A nanobody against a MaoC family dehydratase

The surface this nanobody covered brought together the target's N-terminal loop, a helical stretch, a few strand residues and the C-terminal tail. The target was a MaoC family dehydratase from Chloroflexota. Every structure and binding outcome here was computed, and none was measured.

Target sequence: MTEGSLAFPIIQRTITTEQIARYAEASGDNNPLHLDPAFASQSQFGVVVAHGMLTLAFVSEMLTGAFGRHWLESGRLKVRLKAPAYPGDELRTWGEVVREDDHEGTRKVVCAVGLKDGNDRELIAGDAVVHLPARESLGGN

Starting nanobody: QVQLVETGGGLVQPGGSLRLSCTASGFSVSDYTMTWYRQAPGKQRELVAVIYAPGGSTNYTDSVRGRFTISRDNTKNMVYLQMNSLKPEDTAVYYCNVFPGNSWGQGTQVTVSS

The two are predicted to dock like this:
């Protein structure tokens, strides 16, 4: 059990076709894989799936909650999209601090992050890096 | 200078209440996820409560959920831990910190004893 899992603000969302349609309109990504059941039925998935960027936004939302503006200013996120999200899926983010490196008055904080459904099917796995001021460097010497 | 100073600990009977205070200087508590940890003698330090940077939502370890409340006052630059329905197993030194914590102050002792 790592201390980081409690400290991350877990995001829990249900995927709906209305949400997918709204994301498509807002982003301009109208790929029929996400919107057209007939097209999607011919795909490897068999049904429409949510945009990968929509599900990734849940992980980004968690990271913004944990690190605030430091995430916005210095955050870097590298992910693998391991499985699609289907309408009706109930998804939950997770996060864990795995190490810190002190460097010249900053703390480089490395986190493991991801997105799962209720059956532990992993949709997103990734690494996040944020730079925070070192506690001692904020006070100076 | 960055400082976090914990106060408000003491001796209390089971079922009692205490409010711990964390006075921060040198940074704004609203910019960081803020935490309370505790460490009982011979045990590892454990996270008790967290208040997240944007929006101020909170979370708690299961053993204190419903009994403890973390909050902050951005104008006074303080973080609080309201502890109600205290039990002997809550006896520990309590520490305030930013998340993730990597250096620690002296803390404040809470002792729950009949």
């Amino acid at each position: 059990m790592t201390e980081g899992s409690l400290a991350f603000p877990i995001i829990q969302r249900t995927i709906t076709t209305e949400q997918i349609a709204r994301y498509a309109e807002a982003s301009g990504d109208n790929n029929p894989l996400h919107l057209d059941p007939a097209f999607a039925s011919q795909s490897q998935f068999g049904v429409v799936v949510a945009h990968g960027m929509l599900t990734l936004a849940f992980v980004s939302e968690m990271l913004t909650g944990a690190f605030g503006r430091h995430w916005l200013e210095s955050g870097r996120l590298k992910v693998r999209l391991k499985a699609p999200a289907y309408p009706g899926d109930e998804l939950r983010t997770w996060g864990e601090v795995v190490r810190e490196d002190d460097h010249e008055g900053t703390r480089k904080v490395v986190c493991a992050v991801g997105l799962k459904d209720g059956n532990d099917r992993e949709l997103i796995a990734g690494d996040a890096v944020v730079h925070l001021p070192a506690r001692e460097s904020l006070g100076g010497n | 200078q960055v400082q976090l100073v914990e106060t408000g600990g003491g001796l209390v009977q089971p079922g009692g209440s205490l409010r711990l205070s964390c006075t921060a200087s040198g940074f704004s508590v609203s910019d960081y996820t803020m935490t309370w940890y505790r460490q009982a003698p011979g045990k590892q330090r454990e996270l008790v409560a967290v208040i997240y940077a944007p929006g101020g939502s909170t979370n708690y370890t299961d053993s204190v959920r419903g009994r403890f409340t973390i909050s902050r006052d951005n104008t006074k630059n303080m973080v609080y831990l309201q502890m109600n329905s205290l039990k002997p197993e809550d006896t520990a030194v309590y520490y305030c910190n930013v998340f993730p914590g990597n250096s620690w102050g002296q803390g404040t002792q809470v002792t729950v004893s009949s």

Numbering runs sequentially along each chain, without an antibody scheme. Each mutant was made from the best design so far, the incumbent, and compared with it.

We began with T33N+F99V. In CDR1, T33 hydrogen-bonded to the backbone of target A66, while F99 in CDR3 lay against target G4, A7, F8, F67 and V97. The modeled pair appeared to impair binding severely, leaving no reliable pose. Valine may have underfilled that hydrophobic patch, but either mutation could have been responsible.

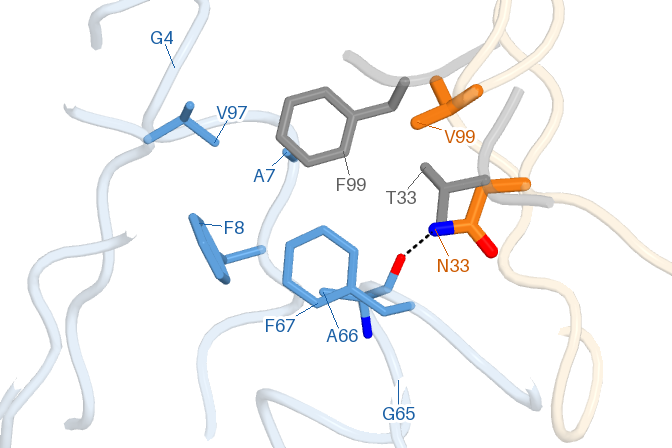
T33N+F99V near target A7, F8, A66, F67 and V97, with old side chains gray, new ones orange and target residues blue. These views use one predicted model apiece and draw its polar contacts as dashes; the discussion ignores those that don't recur across predictions.

S57G changed a CDR2 serine with no lasting target contact. Carrying it, the binder was predicted to interact about as strongly as the incumbent. Glycine made no steady contact either, and gains and losses elsewhere seemed to cancel. The starting design stayed.

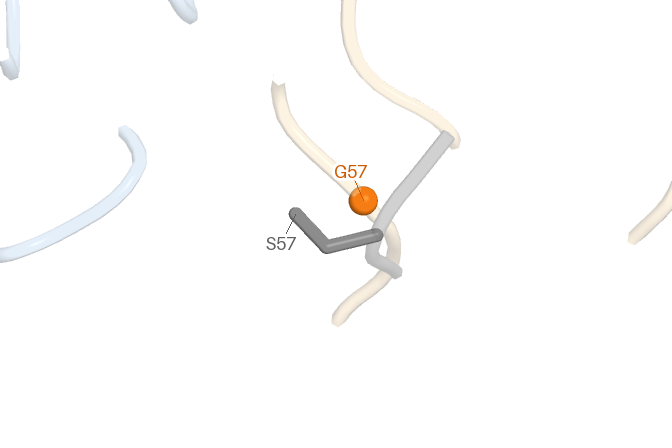
S57G, with no target residue near enough to draw.

In N59Y+N102G, CDR2's N59 had rested on target L6 and CDR3's N102 on target R107. Our model suggested that the pair greatly hindered recognition. With no dependable pose, we could not distinguish crowding by tyrosine from loosening of the loop by glycine.

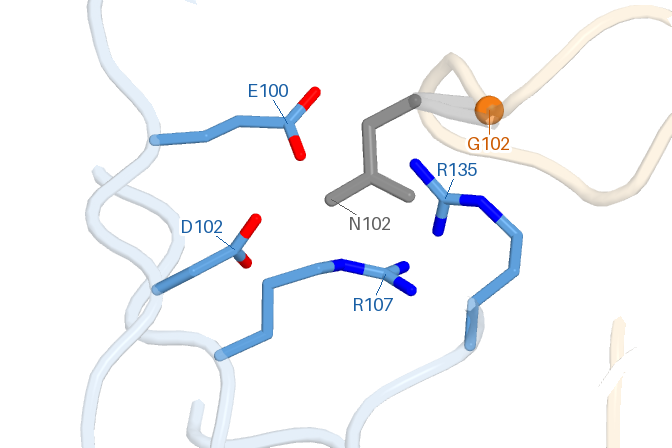
N102G near target E100, D102, R107 and R135.

Y32F removed the hydroxyl from a CDR1 ring lying against target H70 and P133. It was predicted to enhance affinity and became the incumbent. Phenylalanine kept both contacts, and binder P100 gained a backbone hydrogen bond to target R135. Perhaps this spot suited a smaller, less polar side chain.

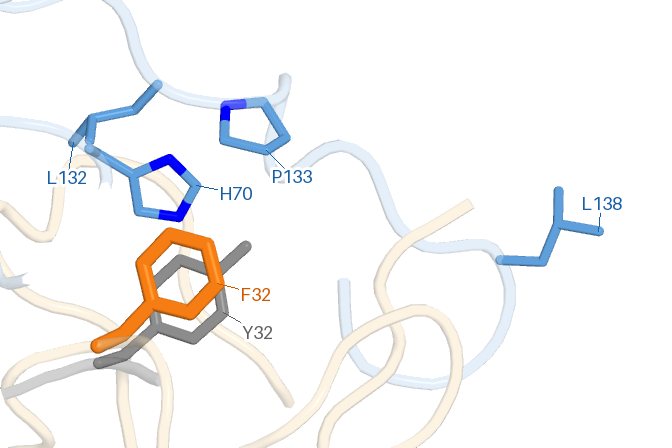
Y32F beside target H70, L132, P133 and L138.

Y52W+A53Y enlarged neighboring CDR2 residues. Y52 had covered target A7, F8 and P9 and hydrogen-bonded to the L6 backbone, while A53 only grazed target G65 through G68. In the model, the pair appeared to impair binding. Tryptophan bonded to the A7 backbone instead, and the new tyrosine reached target T64 and G68. Binder P54 lost target G65, so the bulk may have displaced the loop.

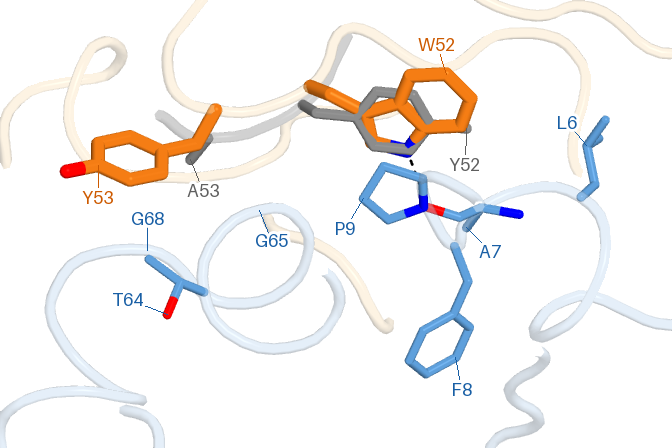
Y52W+A53Y among target L6 through P9, T64, G65 and G68.

T33I replaced the threonine bonded to the backbone of target A66. The predicted interaction was far weaker than the incumbent's, and no credible pose emerged. Isoleucine is larger and has no hydroxyl, so it probably gave up the bond while crowding the helix.

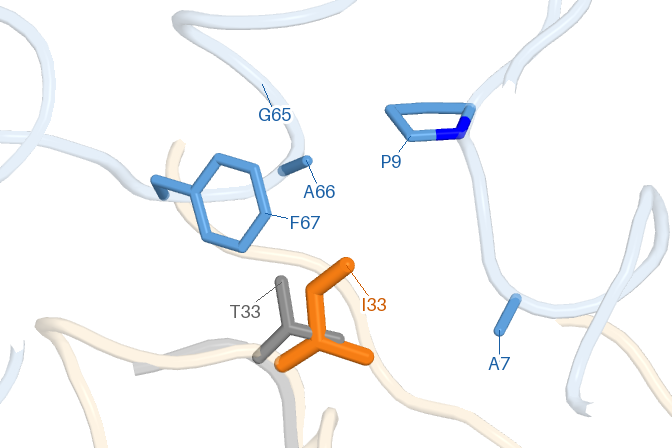
T33I near target A7, P9, G65, A66 and F67.

V98L+P100I altered CDR3. V98 only brushed target R135, whereas P100 sat against target E100, V109 and L132 and made backbone hydrogen bonds to R107 and R135. Our model suggested badly hindered recognition, with the pose unresolved. Proline's rigidity may have held the loop in shape, though the mutations were not separated.

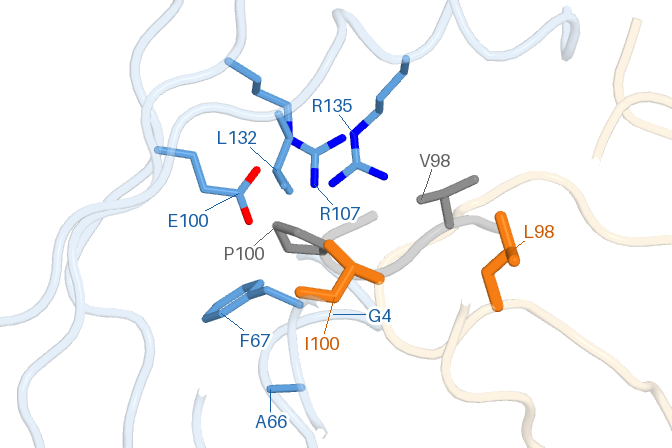
V98L+P100I near target F67, E100, R107, L132 and R135.

T33D put a negative charge on the side chain that bonded to target A66. It was predicted to reduce affinity sharply and gave no trustworthy pose. Aspartate normally cannot donate a hydrogen bond, and its charge would plausibly be unwelcome beside backbone carbonyls.

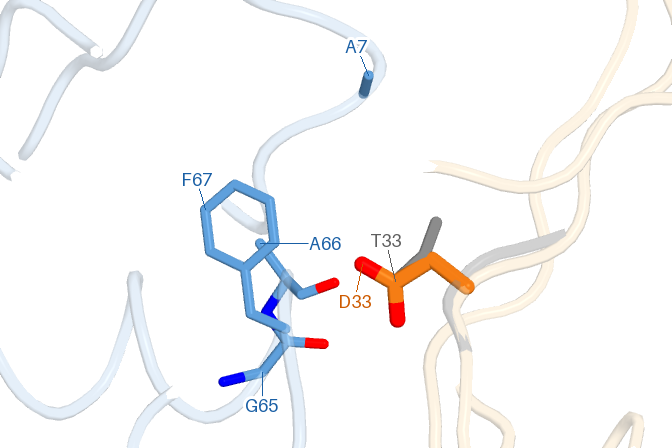
T33D laid onto the earlier design's pose, near target A7, G65, A66 and F67.

F32L exchanged the ring against target H70 and P133 for an aliphatic side chain. As modeled, it appeared to enhance binding, and it was carried forward. Leucine kept both partners. Binder V2 and Q3 gained hydrogen bonds to target A134 and E136, although P100 lost its bond to R135. Less bulk may have let the binder settle against the tail.

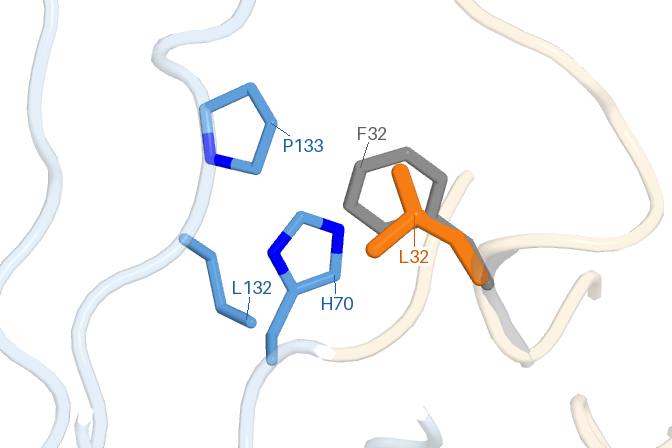
F32L beside target H70, L132 and P133.

Y52L+F99L replaced two aromatics. Y52 had covered target A7 through P9 and bonded to the L6 and F8 backbone, and F99 had touched target A7, F8, F67 and V97. The mutant's computed interaction was much weaker than the incumbent's, with no convincing pose. Together, the leucines probably offered the N-terminal loop too little to hold.

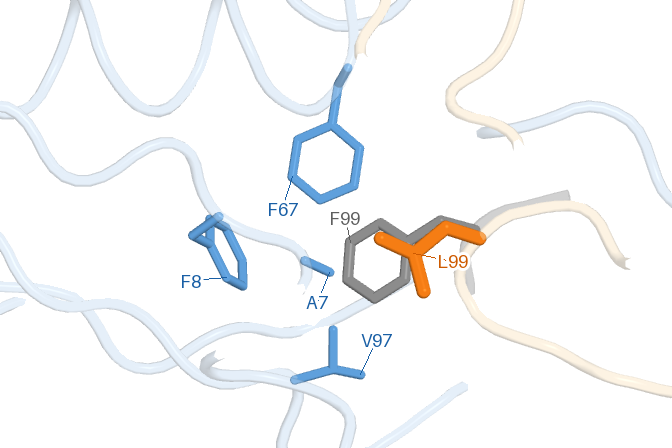
F99L near target A7, F8, F67 and V97.

S57G+G101S combined the earlier change at the noncontacting S57 with one at G101, which just skimmed target R107. Our model suggested enhanced recognition, and both mutations were kept. S101 hydrogen-bonded to target E3 through backbone and side chain, and binder N102 bonded to target R135, though V2 and Q3 lost their bonds to the tail. Since S57G had been neutral in the starting design and still made no steady contact, the new serine was the likelier contributor.

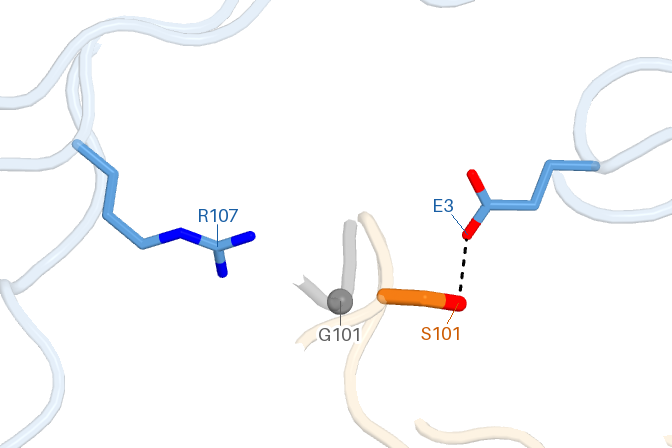
G101S with target E3 and R107.

Y52F+P100V removed the hydroxyl bonded to the backbone of target L6 and F8, along with the proline against target V97, E100 and V109. The pair was predicted to lower affinity greatly, and its pose was uncertain. Losing the polar anchor, the loop's stiffness or both could explain that.

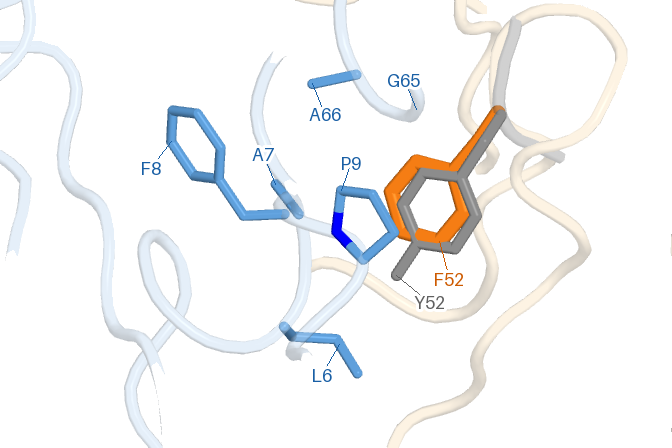
Y52F near target L6 through P9, G65 and A66.

P54I changed a CDR2 proline that by then had no stable target contact. In the model, binding appeared essentially unaffected, so the incumbent stood. Isoleucine touched target T64 and G68 and made a backbone hydrogen bond with G65, but neighboring binder A53 lost target F67, perhaps offsetting the gain.

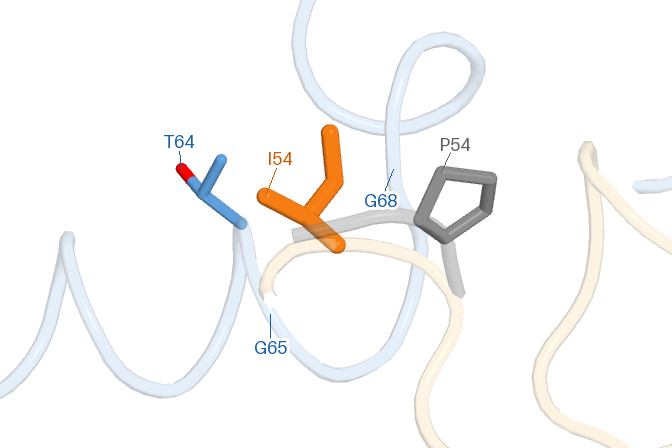
P54I beside target T64, G65 and G68.

In N59S+F99W, N59 had touched target L6, and F99 had met target E3, A7, F8, F67 and V97. Carrying both, the binder was predicted to interact more weakly than the incumbent. Serine lost L6. Tryptophan additionally reached target G4 and A66 but left E3, and binder Y52 traded its L6 bond for one to A7. The larger ring may have nudged the N-terminal loop, though the serine could share the blame.

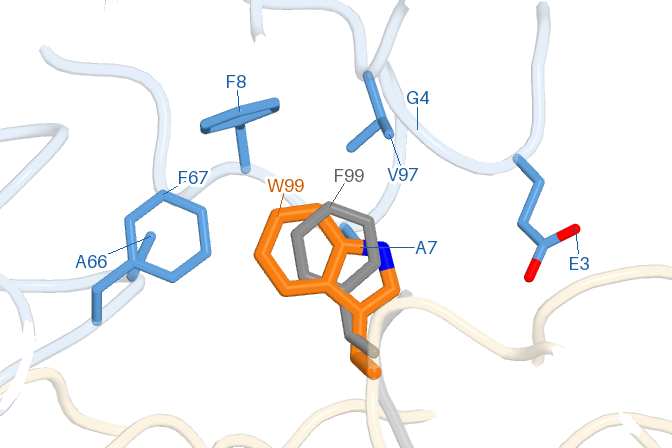
F99W among target E3, G4, A7, F8, A66, F67 and V97.

F99L+S103E changed that same well-surrounded phenylalanine and a CDR3 serine without a persistent contact. Our model suggested strongly hindered recognition. Leucine retained only target A7, and glutamate found no steady partner. The vacated hydrophobic patch was the likelier cause, although the added charge was not tested alone.

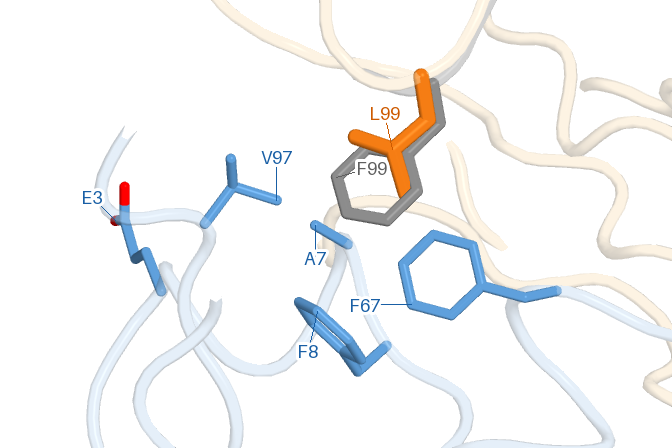
F99L near target E3, A7, F8, F67 and V97.

L32Y restored the original tyrosine where leucine now only lightly touched target H70 and P133. It was predicted to reduce affinity. Tyrosine lay against target H70 and L132, while binder A53 lost target F67 and P100 switched its backbone bond from target R107 to R135. Again, the larger side chain seemed to seat the binder less well.

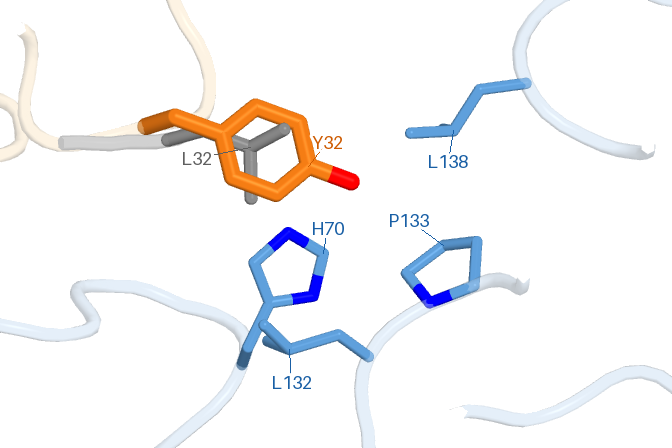
L32Y beside target H70, L132, P133 and L138.

In T33S+N102L, T33 had bonded to the backbone of target A66, and N102 to target R107 and R135. The modeled pair appeared to enhance binding and became the incumbent. Serine preserved the A66 bond. Leucine gave up asparagine's hydrogen bonds and lay against R107, as binder P100 now did too. Arginine's long hydrocarbon stem could suit such packing, but neither mutation could be credited alone.

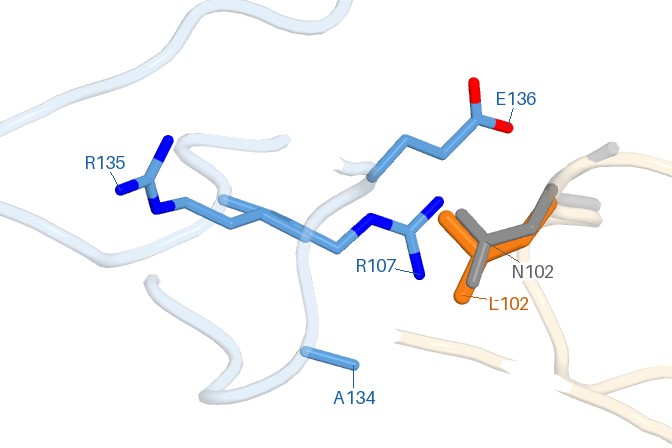
N102L near target R107, A134, R135 and E136.

That mutant was the best overall, carrying Y32L+T33S+S57G+G101S+N102L relative to the start. It had a confidently modeled interface and was predicted to bind far better than the starting nanobody.

Final nanobody: QVQLVETGGGLVQPGGSLRLSCTASGFSVSDLSMTWYRQAPGKQRELVAVIYAPGGGTNYTDSVRGRFTISRDNTKNMVYLQMNSLKPEDTAVYYCNVFPSLSWGQGTQVTVSS

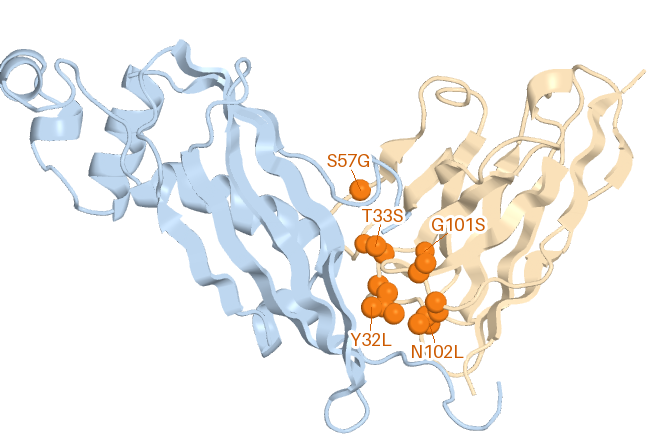
The final complex, with the target pale blue, the binder pale orange and side chains differing from the start as orange spheres.

What did this target want? The predictions favored a small hydroxyl side chain at binder position 33, bonded to the backbone of target A66, and leucine over either aromatic tried at 32, beside target P133. They favored keeping F99 against target A7, F8, F67 and V97, Y52 along the N-terminal loop, and P100 against the strands, although those positions were only ever mutated in pairs. The preferred design also had serine at 101 bonding to target E3 and leucine at 102 against target R107, each introduced with another mutation. It retained the salt bridge from binder D31 to target R69 and the bond from Y37 to target E3, neither probed by mutation.

The predictions argued against larger or charged side chains at 33, and against combinations that shrank or enlarged F99 or replaced Y52 or P100. Extra contact at the edge, as at position 54, brought no predicted benefit.